Target: VRR-NUC domain-containing protein, from the Terrabacteria group.

Target sequence: MNKETVLQNKIRVGLSDIAVTFRINVGTFKVGDRYISTGVPAGFSDIFGYRRKDGKAFFIEVKTETGRATERQERFIKKMIQNGALAGIARSVEEARRIVNGS

Starting binder sequence: MFKKFLFNLYEIIKKQIKKKNDEEQLKILEALFEEIKTSSPPEFTSILRKLMELLFKVFGFGDIDVSFEINQ

Predicted starting complex, target first:
Amino acid sequence: MNKETVLQNKIRVGLSDIAVTFRINVGTFKVGDRYISTGVPAGFSDIFGYRRKDGKAFFIEVKTETGRATERQERFIKKMIQNGALAGIARSVEEARRIVNGS
Amino acid sequence: MFKKFLFNLYEIIKKQIKKKNDEEQLKILEALFEEIKTSSPPEFTSILRKLMELLFKVFGFGDIDVSFEINQ
Repeated sequence: MNKETVLQNKIRVGLSDIAVTFRINVGTFKVGDRYISTGVPAGFSDIFGYRRKDGKAFFIEVKTETGRATERQERFIKKMIQNGALAGIARSVEEARRIVNGS
Repeated sequence: MFKKFLFNLYEIIKKQIKKKNDEEQLKILEALFEEIKTSSPPEFTSILRKLMELLFKVFGFGDIDVSFEINQ
């Protein structure tokens, strides 16, 4: 399991008291007698969910200390904020909690 | 609380659709608003799927079918 996946799991656990998070599976299609499954679309956030106290949606891109958000990821985060969502890039549980709390 | 989340997603999508002034997407969105308003808990996951599929389309990810795992 790579460092980013470990951090994503840590963040999901660390948000569990204040948020409900989802793991999304996209692109599951039946083509003939088989299913084609894809992961999250390029540029979509690693973690999304809602804040327990009010239901406000949040979108969090997770990066290790050496990771950099792509232009697509940054653009999506900006659009979510502009449209009234909580959103941001987190490199730790504490940063993720700050995004969800709105500070 | 899940219903408030559905309405919050609806509002996020609505703001983006209004910027594009896409009448077909507005009709889809209005139908989803009525679904949310009259919904009960067994329907919440299905409505969330529809909202996220619309979100992906509106924000430029394309036509994508989705399913969910909830991390409580």

Every structure described here, and every effect on binding, is predicted by computation rather than measured.

## Design 1

The binder takes I12T, F59Y and S67Y. I12 in its first helix touches target M80, N83 and A85, F59 in its third helix rests against target K79 and M80, and S67 pairs with target N25 through the backbone.

The design scores level with the starting sequence, which remains the working design. T12 keeps only M80, Y59 adds F76 and a hydrogen bond to N83, and the backbone pairing survives. Gains and losses may cancel.

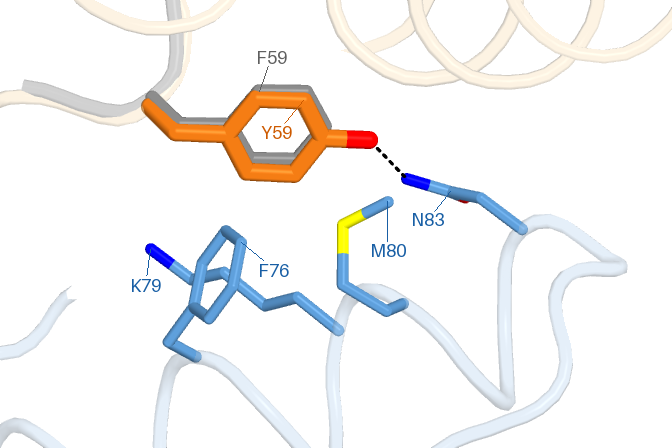
F59Y beside target F76, K79, M80 and N83, with the old side chain gray, the new one orange and the target's residues blue. Throughout, dashed lines are the polar contacts of just the one model drawn; the text follows the consensus of the predictions, so the two can differ.

## Design 2

N71F changes the end of the binder's strand, where the asparagine makes a backbone hydrogen bond with target T21.

The modelled interface improves, and this becomes the working design. F71 keeps the bond and lays its ring against target R12, T21, F22 and R23. It probably adds buried surface, since even polar residues such as arginine have hydrocarbon stretches that suit a ring.

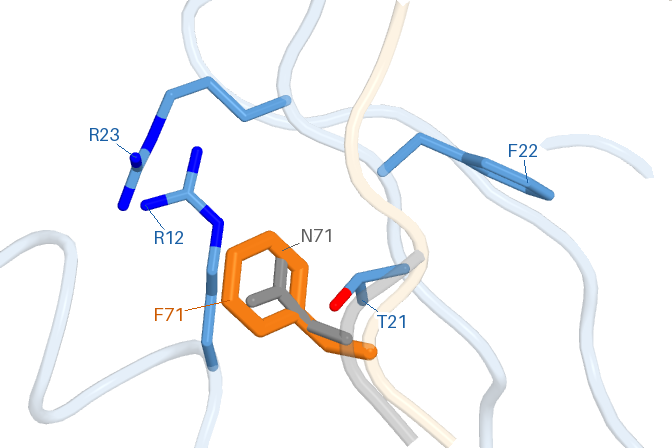
N71F with target R12, T21, F22 and R23.

## Design 3

L48F enlarges a third-helix leucine that touches target F22, while F71N removes the binder's ring from target R12, T21, F22 and R23.

Predicted binding is weaker, and neither substitution is kept. Binder F48 reaches target F48 as well as F22, but N71 only grazes the target strand. Given design 2, losing the ring could explain the drop without any harm from L48F.

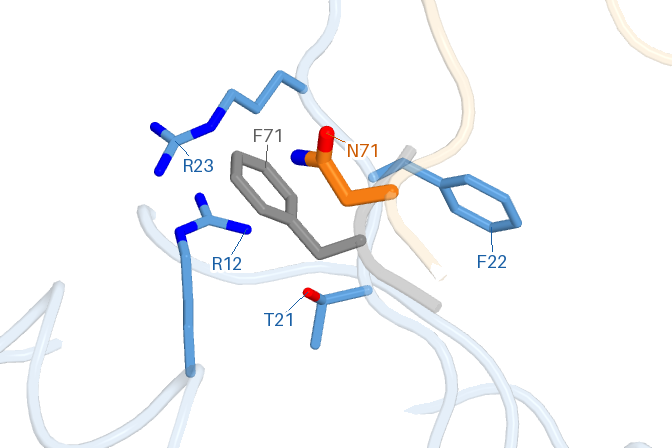
F71N with target R12, T21, F22 and R23.

## Design 4

I28E alters a residue in the binder's second helix with no lasting target contact. L55F enlarges one in the third helix that touches target F76.

This design scores above the working design and replaces it. E28 stays clear of the target, while F55 meets target F44, F59, F76 and M80. Better filling of this largely aromatic pocket is the likely reason, although the two substitutions are not tested separately.

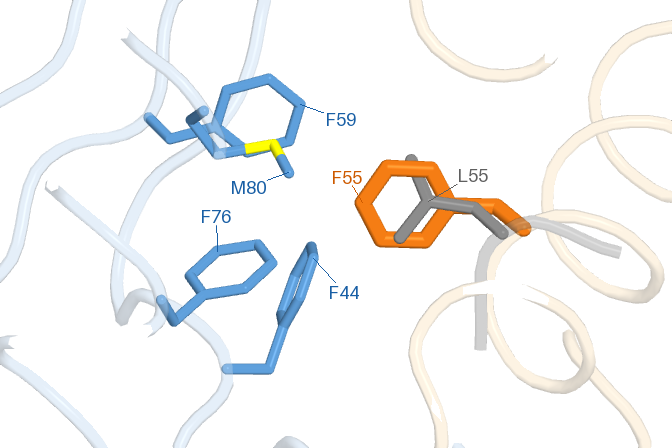
L55F among target F44, F59, F76 and M80.

## Design 5

F56K puts a charge in the binder's third helix, where the phenylalanine covers target I24, P41 and F44.

The modelled interface deteriorates sharply, and F56 stays. K56 finds no stable partner. A nonpolar patch offers little to compensate a lysine for losing water, so this position probably needs a hydrophobic side chain.

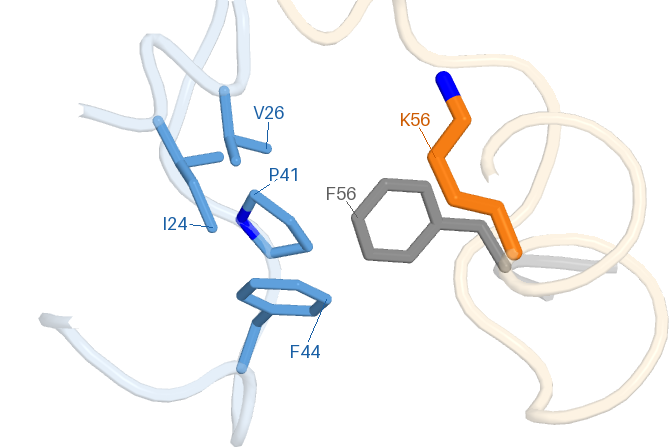
F56K near target I24, V26, P41 and F44.

## Design 6

M1L replaces the binder's first residue, which lies along target Y50 and the turn from R52 to G55.

The design is predicted to bind far more weakly and is dropped. L1 retains Y50, R52 and D54 but loses K53 and G55. Branched, nonpolar leucine may fit this polar turn poorly, though the contacts hardly account for so large a fall.

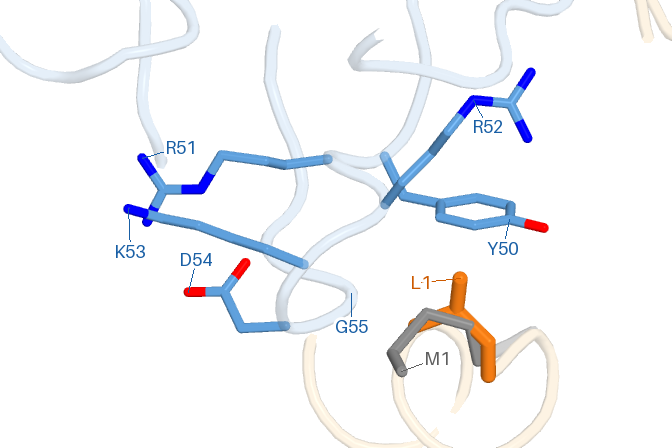
M1L beside target Y50 and the stretch from R51 to G55.

## Design 7

D65E and E69R come together. Binder D65 only brushes target N25, V26 and G27, while E69 forms both a backbone bond and a salt bridge with target R23.

The pair scores below the working design and is set aside. E65 makes a backbone bond with G27. R69 keeps its backbone bond but loses the salt bridge and side-chain packing. Placing a positive charge beside R23 is the likelier cost.

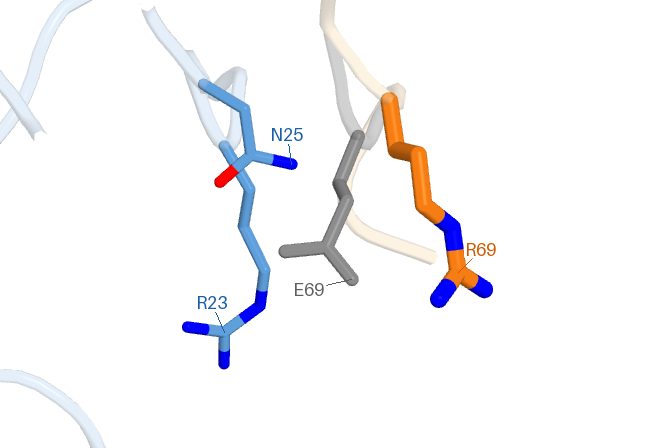
E69R near target R23 and N25.

## Design 8

The substitutions are N8G, L48P and F56V. Binder N8 hydrogen-bonds to the backbone of target D54 and G55, L48 touches target F22, and F56 covers target I24, P41 and F44.

Predicted binding is much weaker, so nothing carries forward. None of the new residues holds a contact. Glycine and proline also tend to destabilize helices, and valine may be too short, so any of them could contribute.

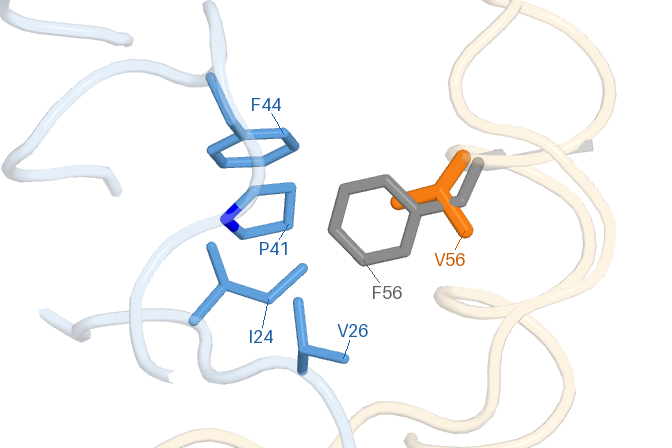
F56V near target I24, V26, P41 and F44.

## Design 9

F56M and F68V each remove a binder ring, the first from target I24, P41 and F44, the second from target F22 and I24.

The modelled interface holds about steady, and the working design is unchanged. M56 still reaches P41 and F44, and V68 keeps both partners. Nonpolar contact seems to matter more here than aromatic character.

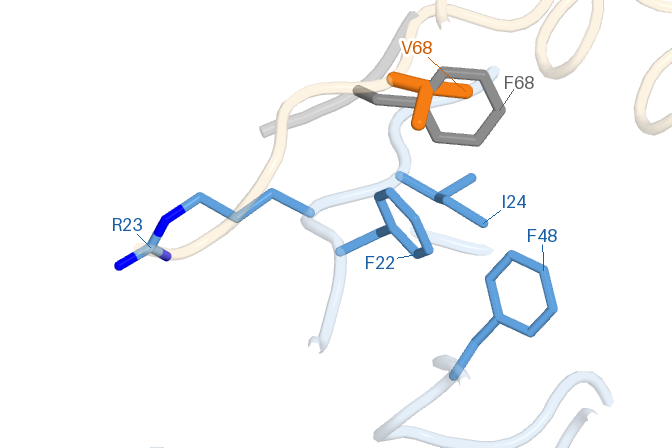
F68V with target F22, R23, I24 and F48.

## Design 10

This design combines F5K, F59Y and S67N. Binder F5 nestles among target F22, F48, G49, Y50, G55 and A57. Binder F59 touches target K79, M80 and N83, and S67 bonds to the backbone of target N25.

It scores far below the working design and is discarded. K5 retains only Y50 and G55, and binder M1 loses much of its hold. Y59 hydrogen-bonds to N83, and N67 preserves the strand pairing. Since F59Y was tolerated in design 1, the charge in a hydrophobic pocket is the leading suspect.

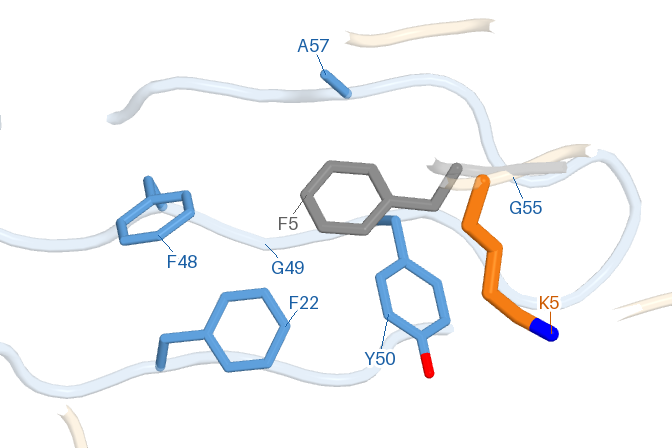
F5K among target F22, F48, G49, Y50, G55 and A57.

## Design 11

S67T adds a methyl group to the binder serine that bonds to target N25 through both backbone and side chain.

Predicted binding is essentially unchanged, and S67 stays. T67 keeps only the backbone bond, while neighbouring V66 settles against target I24. The serine's own hydrogen bond appears dispensable.

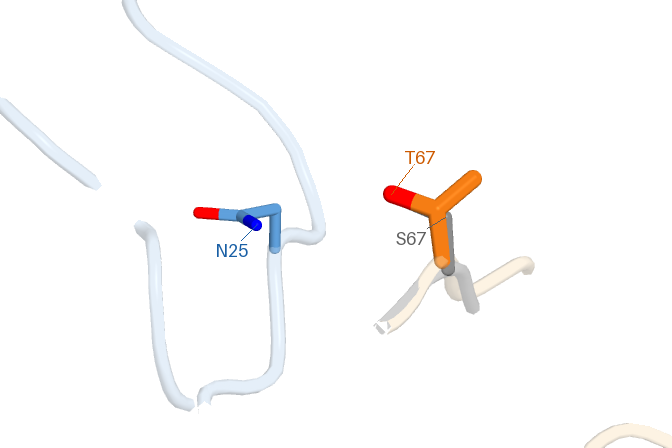
S67T beside target N25.

## Design 12

The binder receives L48R, F59I and V66K. L48 touches target F22, F59 rests against target K79, M80 and N83, and V66 skims target I24, N25 and V26.

The modelled interface deteriorates badly, and all three are dropped. The binder shifts on the target: R48 still meets F22, I59 moves to P41 and F76, and K66 has no stable contact. New charges near nonpolar surface and the lost ring are all plausible causes.

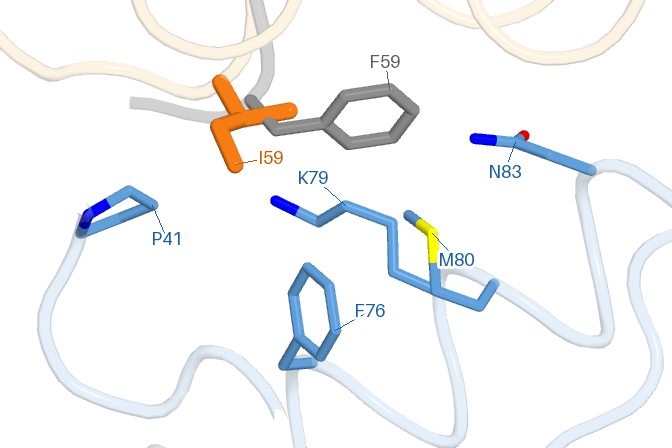
F59I with target P41, F76, K79, M80 and N83.

## Design 13

F71Q puts a polar side chain in place of the binder ring lying against target R12, T21, F22 and R23.

The design is predicted to bind much more weakly, so F71 stays. Q71 hydrogen-bonds to R23 but loses R12 and F22, and binder E69 loses its salt bridge to R23. Glutamine may compete for the arginine, and, like asparagine, it seems a poor substitute for the ring's broad contact.

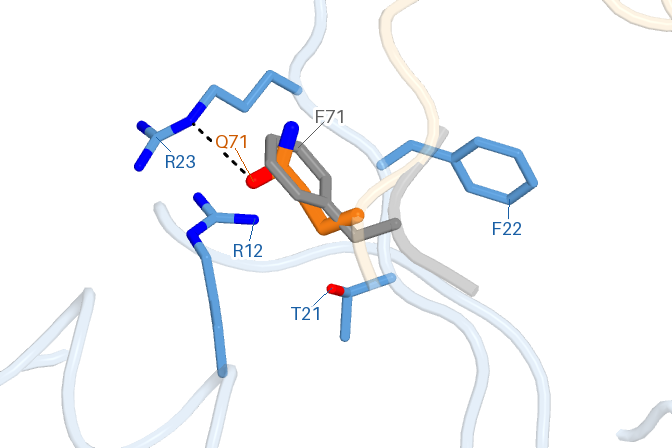
F71Q with target R12, T21, F22 and R23.

## Design 14

F59T shrinks the binder residue touching target K79, M80 and N83. D65L replaces the loop aspartate that brushes target N25, V26 and G27.

The result scores below the working design and is not kept. L65 finds target I36 and a backbone bond to T38, but T59 loses touch with the target. Threonine is probably too short to reach the target helix.

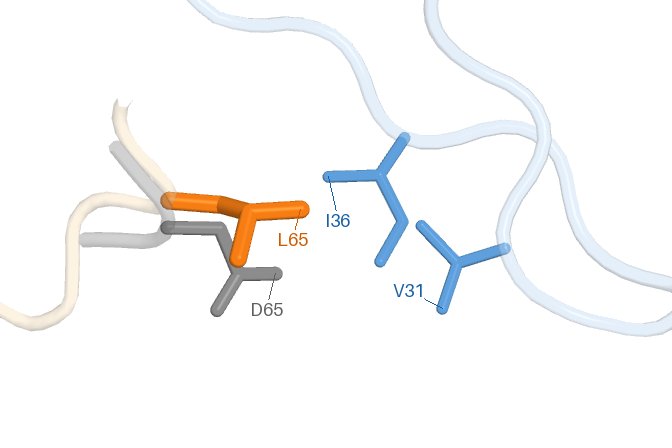
D65L near target V31 and I36.

## Design 15

The substitutions are I12S, F55M and Q72L. Binder I12 touches target N83 and A85, F55 sits among target F44, F59, F76 and M80, and Q72 lies against target V20.

Predicted binding stays about the same, as does the working design. S12 hydrogen-bonds to the backbone of N83, M55 keeps target F44 and F59, and L72 keeps V20. Methionine may fill enough of the pocket, or the other substitutions may offset a loss.

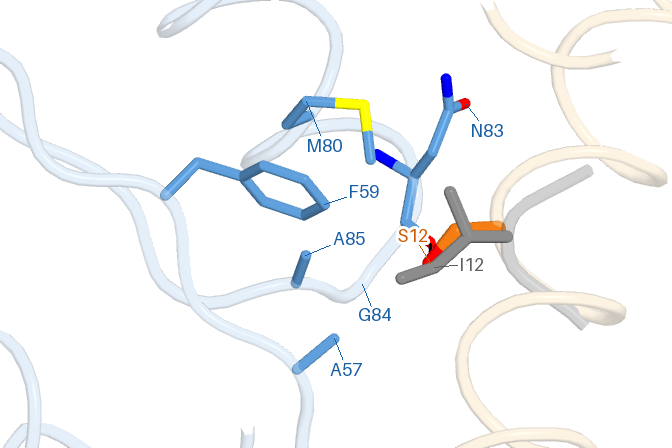
I12S near target A57, F59, M80, N83, G84 and A85.

## Design 16

D65E, now alone, lengthens the binder aspartate that brushes target N25, V26 and G27.

It scores on a par with the working design and is not adopted. E65 makes the backbone bond to G27 without evident benefit. This points to E69R as the cause of the drop in design 7.

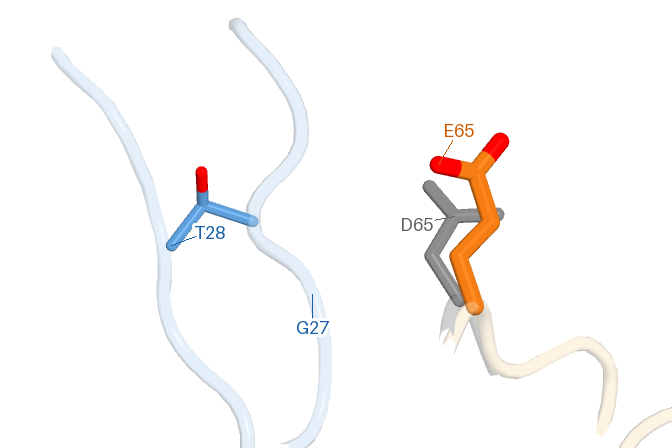
D65E beside target G27 and T28.

## Design 17

M1N, F56L and S67T are combined. Binder M1 lies along target Y50 and R52 to G55, F56 covers target I24, P41 and F44, and S67 bonds to target N25.

The design is predicted to bind more tightly and becomes the working design. N1 hydrogen-bonds to the backbone of R52 and K53 and touches D54. L56 keeps F44, binder M52 and V66 now meet I24, and T67 preserves the pairing. Asparagine may suit the turn in a way leucine cannot, but although S67T alone was neutral, the gain cannot be assigned to one substitution.

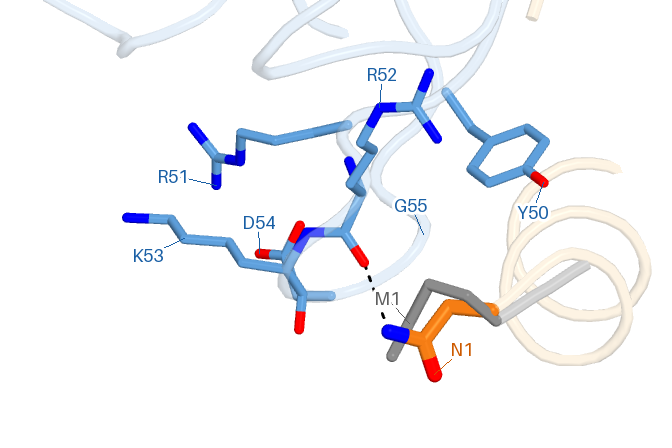
M1N beside target Y50 and the stretch from R51 to G55.

## Design 18

E11R reverses a charge in the binder's first helix, at a residue with no lasting target contact.

The modelled interface is much as before, and E11 stays. R11 also makes no contact, so the position probably faces solvent.

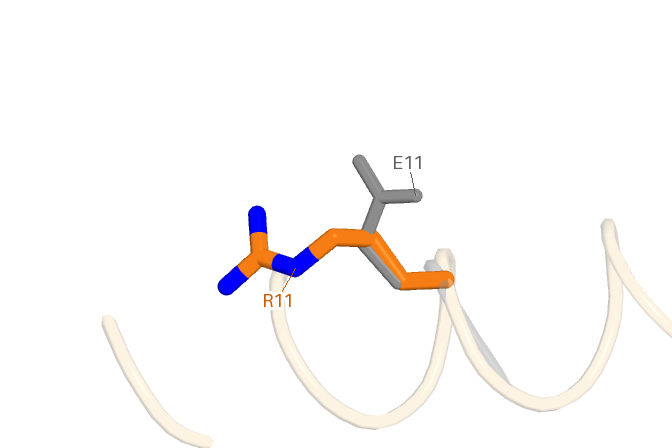
E11R, with no target residue close enough to be drawn.

## Design 19

The binder takes L48I, F61L and E69R. L48 touches target F22, F61 in the loop after the third helix lies against target P41, G43, F44 and F76, and E69 forms the salt bridge with target R23.

This design scores far below the working design and is dropped. I48 loses F22, L61 keeps only F44 and F76, and R69 keeps only its backbone bond. The charge reversal probably costs something again, and the reduced packing may add to it.

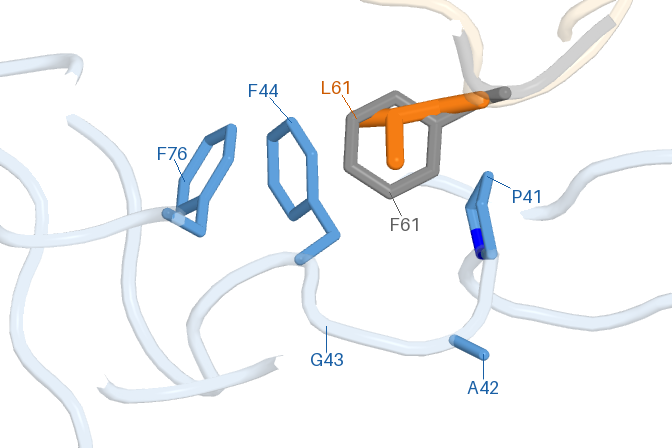
F61L with target P41, A42, G43, F44 and F76.

## What the predictions favor

Design 17 is the best overall. It carries M1N, I28E, L55F, F56L, S67T and N71F, and scores far above the start, with a confidently predicted interface.

Final binder sequence: NFKKFLFNLYEIIKKQIKKKNDEEQLKELEALFEEIKTSSPPEFTSILRKLMELFLKVFGFGDIDVTFEIFQ

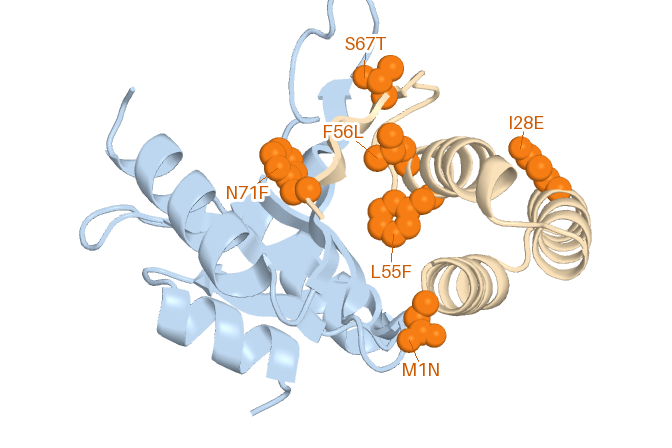
The final complex, with the target pale blue, the binder pale orange and the side chains that differ from the start as orange spheres.

The predictions favor a binder strand that pairs with the target backbone at T21, R23, N25 and G27. Along it, binder position 71 does best with an aromatic ring, and position 69 with an acid facing target R23. Position 67 tolerates different side chains, probably because its main contribution is through the backbone.

Beside the strand, the target's nonpolar face appears to want hydrophobic cover. The favored arrangement has binder F5 and L48 against target F22, M52 over target F44 and F48, and F55, F59 and F61 around target F44, F76 and M80. Position 55 suits a large nonpolar residue, and position 56 accepts phenylalanine, methionine or leucine. The evidence for most of these comes from combined substitutions. At the edge, the best design offers asparagine at position 1 to the backbone of target R52 and K53.

The clearest things to avoid are lysine at binder position 56, leucine at 1 and a polar amide at 71. Combined substitutions also argue against positive charge at 5 or 69, a small side chain at 59, and glycine or proline in the contacting helices. A new hydrogen bond seems unlikely to repay the loss of a well-packed ring.